The site on this target, a DUF4625 domain-containing protein, poses a problem of mixed chemistry. Its strands and neighboring loops set tryptophan, isoleucine and methionine among charged and polar side chains, so a binder has to cover greasy surface without stranding polar groups away from water. The binder here is a helical miniprotein of 66 residues. All structures are modeled, and every effect on binding is a prediction, not a measurement.

Target sequence: MLSIASAFSCSSDDDTPKDEDKEKPEIVDGKVPNPIDCQQYRRGETIPFRYTFTDNVELGSFNIEIHNNFDHHTHSTEAGDCELDPIKDPVTPWIYNKDFEIPASSKRFEAKQDFKIPENIDCGDYHFMIRVTDAAGWQQIKSVSIKIIDE

Starting binder: SLLALADRYYNLQPLDEAYALYQRLFASRRLSKDELKKVIRMLYAYAEFKGNKEGAEFYEAAYDQV

Folding the sequences together gives this model.
């Protein structure tokens, strides 16, 4: 039976259905990633976001979520050696969450997006969360520690 | 629904609290097949993000059984 081994090991055709894709997408630095860990920005400055996403089958979308880290919580073991401001209560923290589309049939996408930092939010330590989702719904999550200053 | 609440928590932070709600959803056995697959994908991604290899292996196996 010639085709029993088609998924076996001969693999002359890669016909893995999209709904059976179990490989999560990847977030890669590309040439000039932004933000990077411990990056500082001023209120009113624009964060020139740049990261590259890849997937073995098809990318779906990505999400950016930004929240304060004034209580010094940790999302992952990759928390850097960033010098954090003293713990404080938020008053008017920057809160941001938005989904972005990736062009259909993309296996690689260089995401570039400007994020204007509002003039009237609390300075301090923030987490810049990046989430990429492939067409099958698998996700990769990256957290970047940033600091917003007044100067 | 609890799934909608968990999705809102995921967007509102902290992420650990949203993850806890997804864990409750997984254990509830009240999700449709498609909803269960989504929840398992979320739990797997989070387990890998936190470096929880045992959790990631568990959810990978659970996904295969849906």
């Amino acid at each position: 039976m010639l085709s029993i081994a088609s998924a076996f090991s001969c693999s002359s055709d890669d016909d893995t259905p999209k709904d059976e894709d179990k490989e999560k997408p990847e977030i890669v630095d590309g040439k000039v990633p932004n933000p990077i860990d411990c990056q500082q920005y001023r209120r009113g400055e624009t964060i020139p976001f740049r990261y590259t996403f890849t997937d073995n089958v098809e990318l779906g979308s990505f999400n950016i979520e930004i929240h304060n880290n004034f209580d010094h919580h940790t999302h992952s073991t990759e928390a850097g050696d960033c010098e954090l401001d003293p713990i404080k209560d938020p008053v008017t923290p920057w809160i941001y969450n938005k989904d972005f589309e990736i062009p259909a049939s993309s296996k690689r996408f260089e995401a570039k997006q400007d994020f204007k930092i509002p003039e009237n939010i609390d300075c301090g330590d923030y987490h810049f969360m990046i989430r990429v989702t492939d067409a099958a719904g698998w996700q990769q999550i990256k957290s970047v520690s940033i600091k917003i200053i007044d100067e | 629904s609890l799934l909608a609440l968990a999705d809102r928590y995921y967007n509102l932070q902290p992420l650990d609290e949203a993850y806890a709600l997804y864990q409750r959803l997984f254990a509830s056995r009240r999700l449709s097949k498609d909803e269960l697959k989504k929840v398992i994908r979320m739990l797997y991604a989070y387990a890998e993000f936190k470096g929880n290899k045992e959790g990631a292996e568990f959810y990978e196996a659970a996904y295969d059984q849906v």

Each step alters the reference, meaning the best binder so far, and is judged against it.

## Step 1: Position 63

The binder's Tyr63, in helix 4, rests against the target's Lys22 and Trp138. What does asparagine in place of Tyr63 do?

Result: Predicted binding is much weaker, and the starting binder remains the reference. The variant cannot be placed reliably on the target. A short amide probably cannot cover the surface that the ring does.

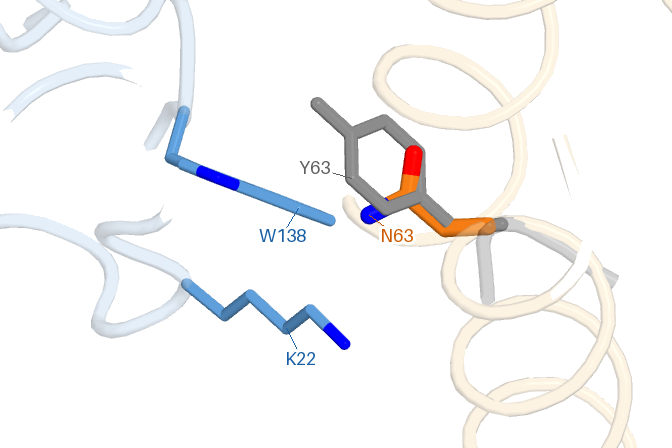
Asparagine (orange) in place of Tyr63 (gray), laid onto the earlier pose, with target Lys22 and Trp138 (blue). These views use one predicted model apiece and draw its polar contacts as dashes; some don't hold up in repeat predictions, and the text doesn't count them.

## Step 2: Position 10

In helix 1, Tyr10 lies against the target's Arg131. How does tryptophan in place of Tyr10 fare?

Result: The replacement is predicted to stabilize the complex greatly and joins the reference. Trp10 makes a backbone hydrogen bond with target Arg131, hydrogen-bonds to Gln139, and packs against Gln139 and Ile141. The larger ring, with its NH donor, seems to outweigh the loss of contact between binder Met42 and target Gln139.

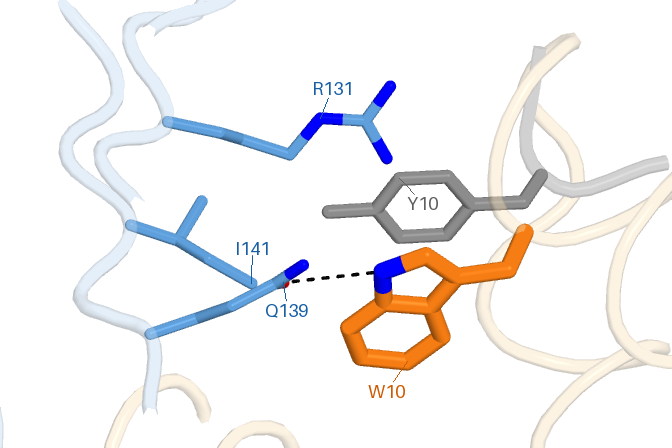
Tryptophan in place of Tyr10, with target Arg131, Gln139 and Ile141.

## Step 3: Positions 37 and 41

In helix 3, Lys37 has no lasting target contact, while Arg41 hydrogen-bonds to the backbone of target Ala136 and lies against Gly137 and Trp138. What follows from arginine in place of Lys37 and tyrosine in place of Arg41?

Result: This variant is expected to be a much weaker binder and is dropped. No dependable pose emerges. Losing Arg41 is the likelier cause, though the two replacements are not separated.

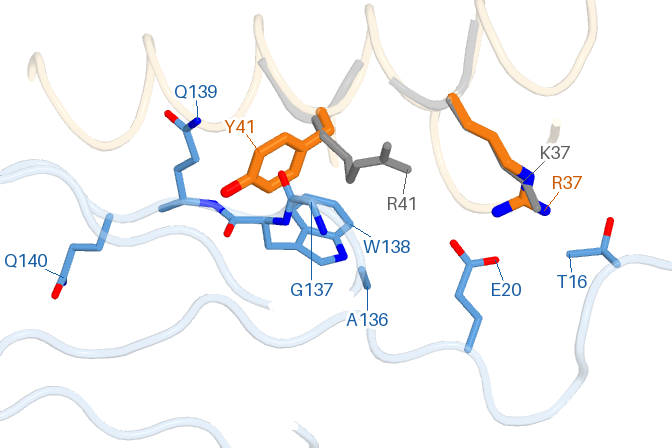
Arginine in place of Lys37 and tyrosine in place of Arg41, laid onto the earlier pose near target Ala136, Gly137 and Trp138.

## Step 4: Positions 12 and 29

Leu12, in helix 1, only grazes the target's Glu65 and Asn97, and Arg29, in a binder loop, has no persistent target partner. What about histidine in place of Leu12 with glycine in place of Arg29?

Result: Predicted binding is stronger, and both replacements carry forward. His12 packs against target Asn97 and hydrogen-bonds to it, while Gly29 stays unengaged. A polar ring may suit that amide better than leucine does, but neither replacement can be credited alone.

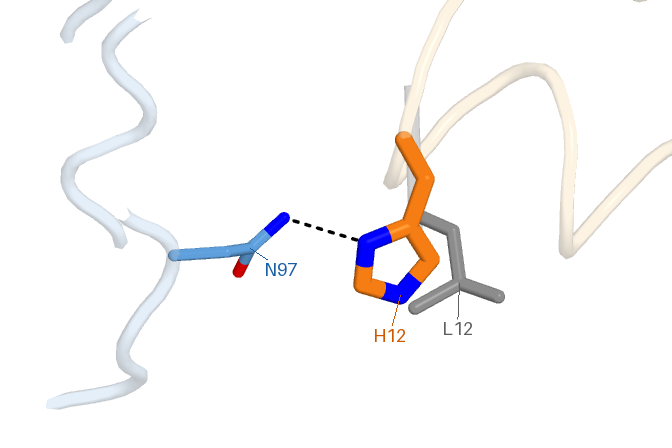
Histidine in place of Leu12, with target Asn97.

## Step 5: Positions 12 and 63

His12 now bonds to target Asn97, and Tyr63 still covers target Lys22 and Trp138. What happens with methionine in place of His12 and tryptophan in place of Tyr63?

Result: The pair is predicted to destabilize the complex severely and is not kept. The binder shifts, and neither new residue holds a contact. Binder Gln13 loses its packing on target His67, Arg41 its hydrogen bond to target Gly137, and Asp64 its salt bridge to target Lys22. Either replacement could be responsible.

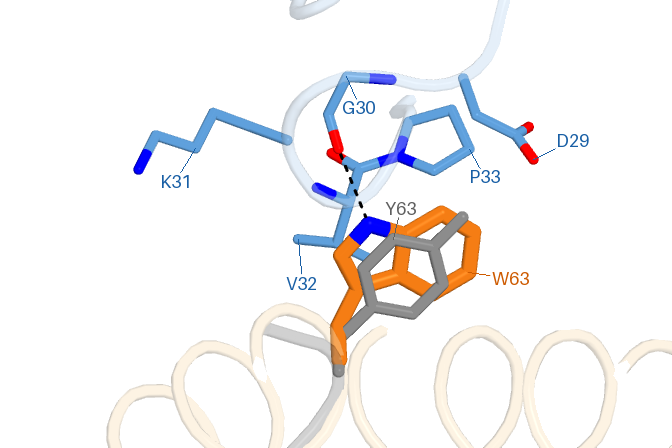
Tryptophan in place of Tyr63, with the old binder laid onto the new pose near target Asp29 through Pro33.

## Step 6: Position 12

His12 offers target Asn97 both packing and a hydrogen bond. How does tyrosine in place of His12 compare?

Result: Predicted binding is essentially unchanged, so histidine stays. Tyr12 keeps the packing without the hydrogen bond, and binder Asn11 gains a backbone hydrogen bond to target Arg131. A ring here may be enough, or the new bond may offset the lost one.

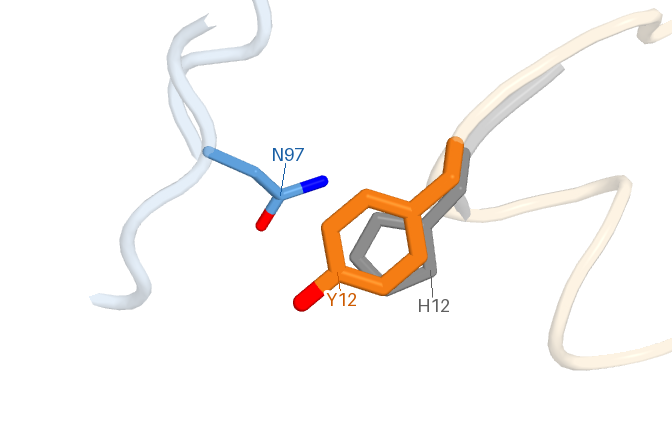
Tyrosine in place of His12, with target Asn97.

## Step 7: Position 45

Ala45, in helix 3, sits against the target's Gln139. What is the effect of asparagine in place of Ala45?

Result: A much weaker binder is expected, and the reference stands. The model finds no convincing pose, perhaps because the helix lies too close to the target to admit much more than a methyl group.

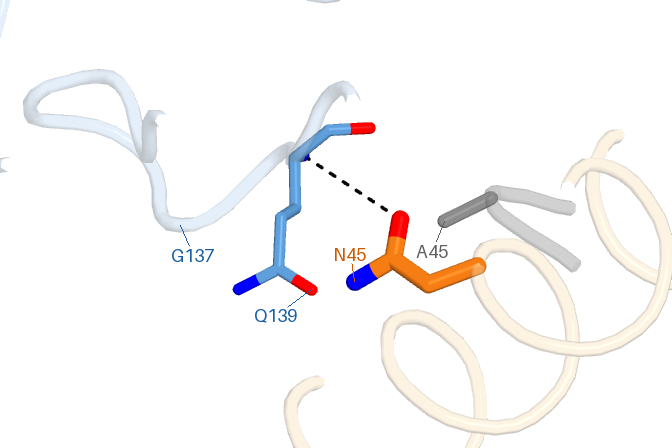
Asparagine in place of Ala45, with target Gly137 and Gln139.

## Step 8: Position 49

From helix 3, Phe49 touches the target's His75, Met129, Ile141, Lys142 and Ser143. What does aspartate in place of Phe49 do?

Result: Predicted binding is far weaker, so phenylalanine is retained. Asp49 hydrogen-bonds to target His75, and its backbone bonds to that of target Ser76, but the broad packing disappears. A small charged group is probably a poor match for this partly hydrophobic patch.

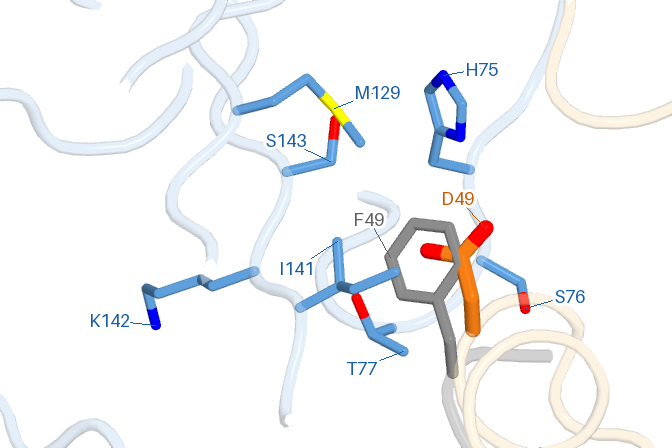
Aspartate in place of Phe49, with target residues including His75, Ser76, Met129 and Ile141.

## Step 9: Position 11

Asn11, in helix 1, makes a backbone hydrogen bond with target Asn97. How does the complex respond to glutamate in place of Asn11?

Result: The replacement is predicted to destabilize it markedly and is discarded. The binder adopts another pose, where Glu11 touches target Cys38 and the like-charged Asp81 and makes a backbone bond with Glu83. The original site may not tolerate the added charge or length, although the contacts do not show why.

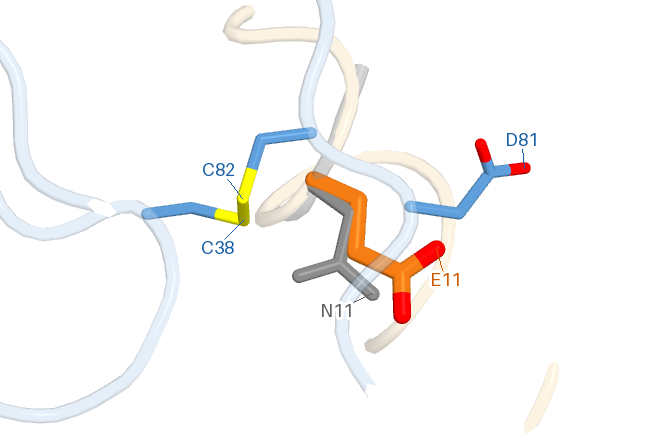
Glutamate in place of Asn11, with the old binder laid onto the new pose near target Cys38, Asp81 and Cys82.

## Step 10: Position 48

In the reference, Glu48 of helix 3 leans on the target's Lys24. What comes of aspartate in place of Glu48?

Result: The variant is expected to be a stronger binder and becomes the reference. Asp48 still touches target Lys24, and binder Tyr44 now packs against that lysine too, as it does in the starting binder. The shorter acid may leave room for the ring while keeping a negative charge nearby.

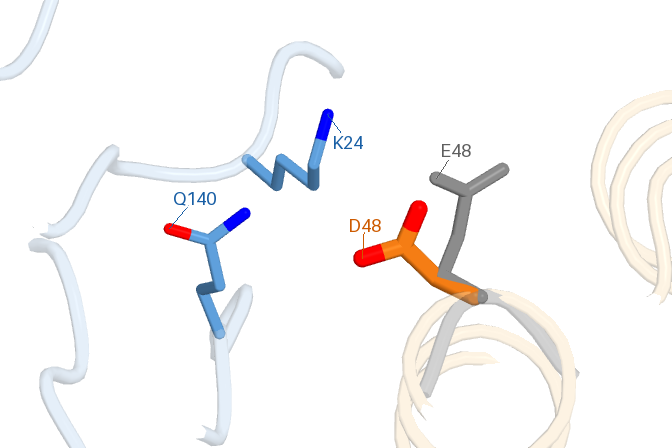
Aspartate in place of Glu48, with target Lys24 and Gln140.

## Step 11: Position 63

Tyr63 continues to span target Lys22 and Trp138. How does serine in place of Tyr63 fare?

Result: Predicted binding is weaker, and tyrosine stays. Ser63 touches target Trp138 but not Lys22, while binder Phe49 gains a backbone hydrogen bond to target Ser76. As with asparagine, the side chain seems too small to do the ring's work.

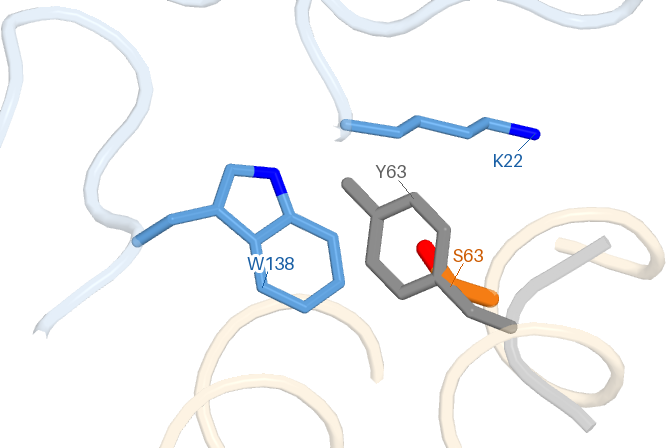
Serine in place of Tyr63, with target Lys22 and Trp138.

## Step 12: Positions 49 and 63

Phe49 covers the patch around target Met129 and Ile141, and Tyr63 meets target Lys22 and Trp138. What happens with glutamine in place of Phe49 and methionine in place of Tyr63?

Result: Together they are predicted to destabilize the complex greatly, and neither is kept. In a different pose, Gln49 hydrogen-bonds to the backbone of target Gln40 and Met63 touches target Lys31. Removing both rings plausibly unseats the binder, but their shares are unknown.

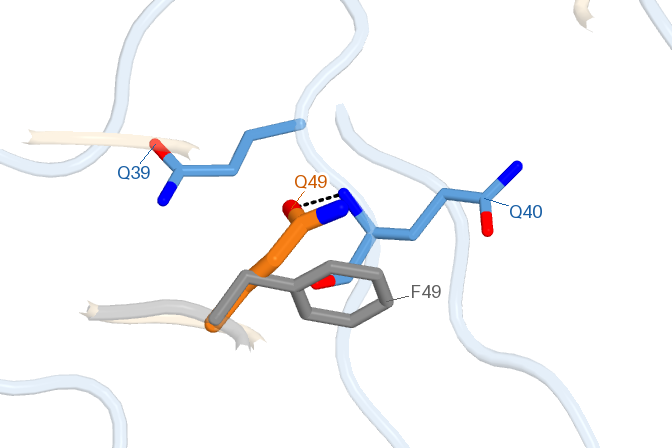
Glutamine in place of Phe49, with the old binder laid onto the new pose near target Gln39 and Gln40.

## Step 13: Position 45

Ala45 still contacts target Gln139. What does tyrosine in place of Ala45 bring?

Result: Predicted binding is much weaker, leaving the reference as it is. The binder docks differently, with Tyr45 against target Val32 and Ile36 and hydrogen-bonded to the backbone of Pro33. Taken with the asparagine variant, this suggests too little room at the original site.

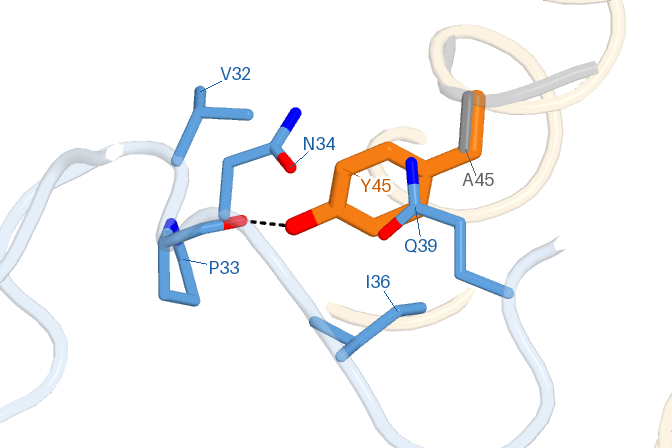
Tyrosine in place of Ala45, with the old binder laid onto the new pose near target Val32, Pro33 and Ile36.

## Step 14: Position 41

Arg41 lies along target Gly137 and Trp138 and, in this reference, hydrogen-bonds to the Gly137 backbone. What about asparagine in place of Arg41?

Result: The variant is expected to be a far weaker binder and is set aside. Asn41 touches both target residues but lacks the hydrogen bond. The pose shifts, costing binder His12 its bond to target Asn97, Asp48 its contact with target Lys24, and Tyr63 its contact with target Lys22. Arginine's long, flexible reach to the backbone probably helps align the interface.

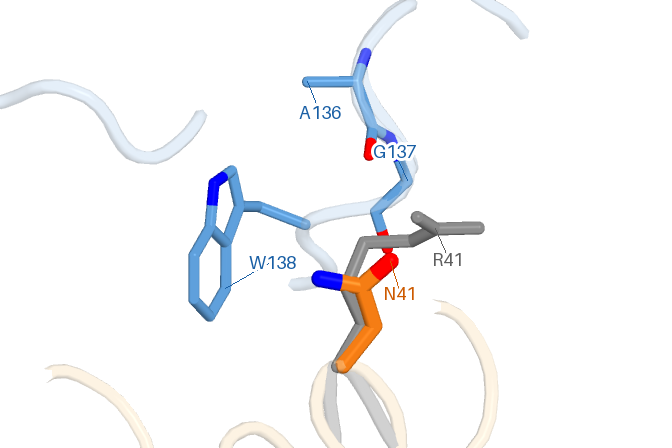
Asparagine in place of Arg41, with the old binder laid onto the new pose near target Ala136, Gly137 and Trp138.

## Step 15: Position 44

Tyr44, in helix 3, presses against the target's Lys24 and Trp138. How does leucine in place of Tyr44 compare?

Result: Predicted binding is far weaker, so Tyr44 remains. Leu44 touches the same two residues, and the contacts alone do not explain the loss. A flat aromatic face may suit lysine and tryptophan better than a branched chain does.

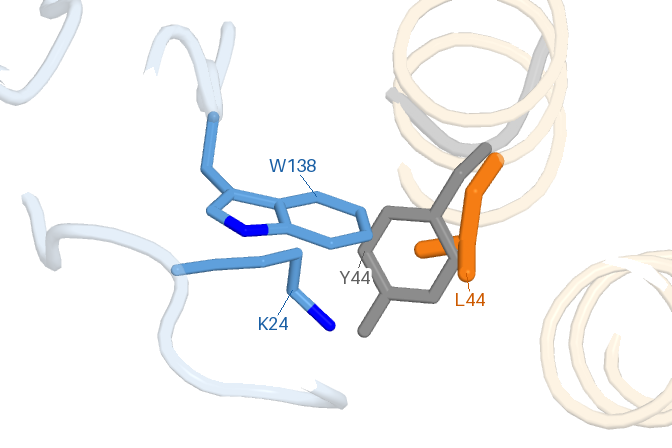
Leucine in place of Tyr44, with target Lys24 and Trp138.

## Step 16: Position 49

Phe49 keeps its contacts with target His75, Met129 and Ile141 through Ser143. What does aspartate in place of Phe49 do now that its binder neighbor is Asp48?

Result: It is again predicted to destabilize the complex, though by a smaller margin than in step 8, and is not adopted. Asp49 touches target Ile141 and makes a backbone hydrogen bond with Ser76, while binder Lys50 loses its packing and hydrogen bond with target His75. Lost nonpolar coverage is the likely common cause.

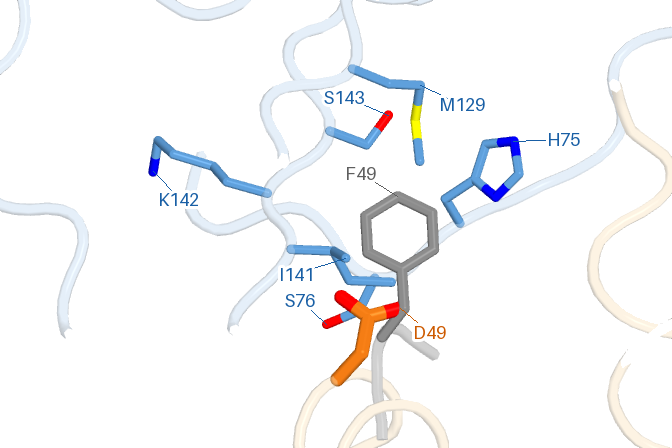
Aspartate in place of Phe49, with target His75, Ser76, Met129 and Ile141 through Ser143.

## Step 17: Position 64

Asp64, in helix 4, forms a salt bridge with the target's Lys22. What is the effect of glutamine in place of Asp64?

Result: Predicted binding is about the same, and the reference keeps aspartate. Gln64 only brushes the lysine. The salt bridge apparently adds little, as is common where water competes for both charges.

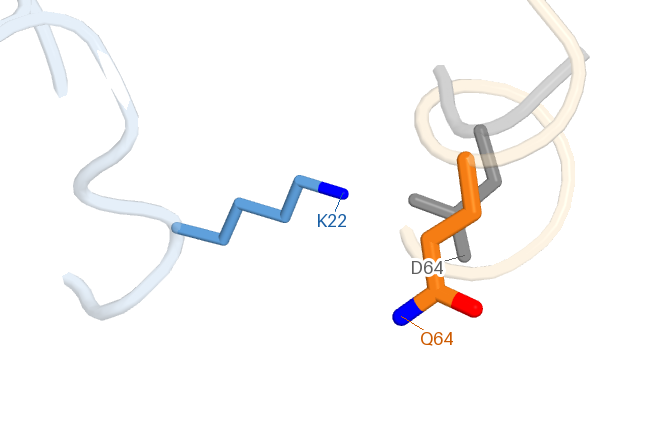
Glutamine in place of Asp64, with target Lys22.

## Step 18: Positions 49 and 63

Phe49 rests on the patch around target Met129 and Ile141, and Tyr63 on target Lys22 and Trp138. What follows from aspartate in place of Phe49 with histidine in place of Tyr63?

Result: A much weaker binder is expected, and the reference holds. Asp49 retains only target Ile141 and His63 only target Trp138, although binder Asp64 gains packing against target Lys22. Aspartate is unfavorable by itself, and the smaller ring at position 63 probably adds to the cost.

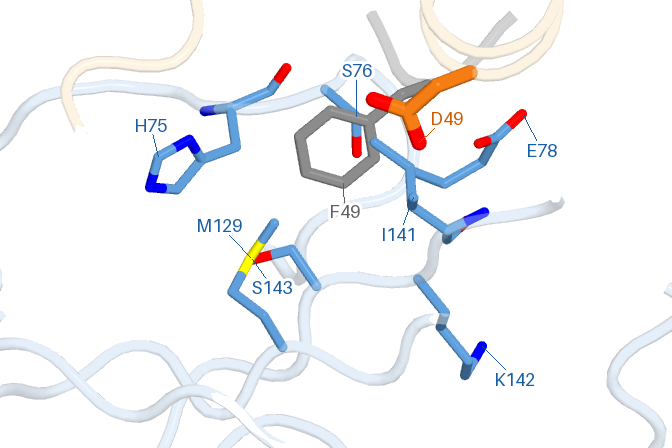
Aspartate in place of Phe49, with target residues including His75, Glu78, Met129 and Ile141.

## What the predictions favor

The best design is the reference from step 10, with tryptophan in place of Tyr10, histidine in place of Leu12, glycine in place of Arg29 and aspartate in place of Glu48. Its predicted binding is much stronger than the starting binder's, and its interface is modeled with confidence.

Final binder: SLLALADRYWNHQPLDEAYALYQRLFASGRLSKDELKKVIRMLYAYADFKGNKEGAEFYEAAYDQV

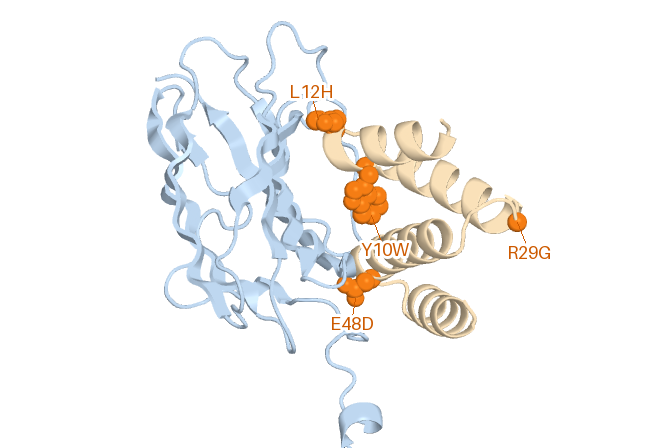
The whole final complex, with the target pale blue, the binder pale orange and side chains that differ from the start as orange spheres.

The predictions favor four aromatic side chains on the binder: Trp10 against target Gln139 and Ile141, Phe49 on the patch around target Met129, and Tyr44 and Tyr63 each touching target Trp138 and a lysine. Among them, they favor a long hydrogen-bond donor, Arg41, that reaches the target backbone, a very small residue at position 45, and a short acid at position 48 beside target Lys24. Histidine and tyrosine serve about equally at position 12, and the charge at position 64 appears dispensable.

The changes to avoid, by these predictions, are trading the rings at binder positions 44, 49 and 63 for smaller side chains, shortening Arg41, enlarging Ala45 and putting glutamate in place of Asn11.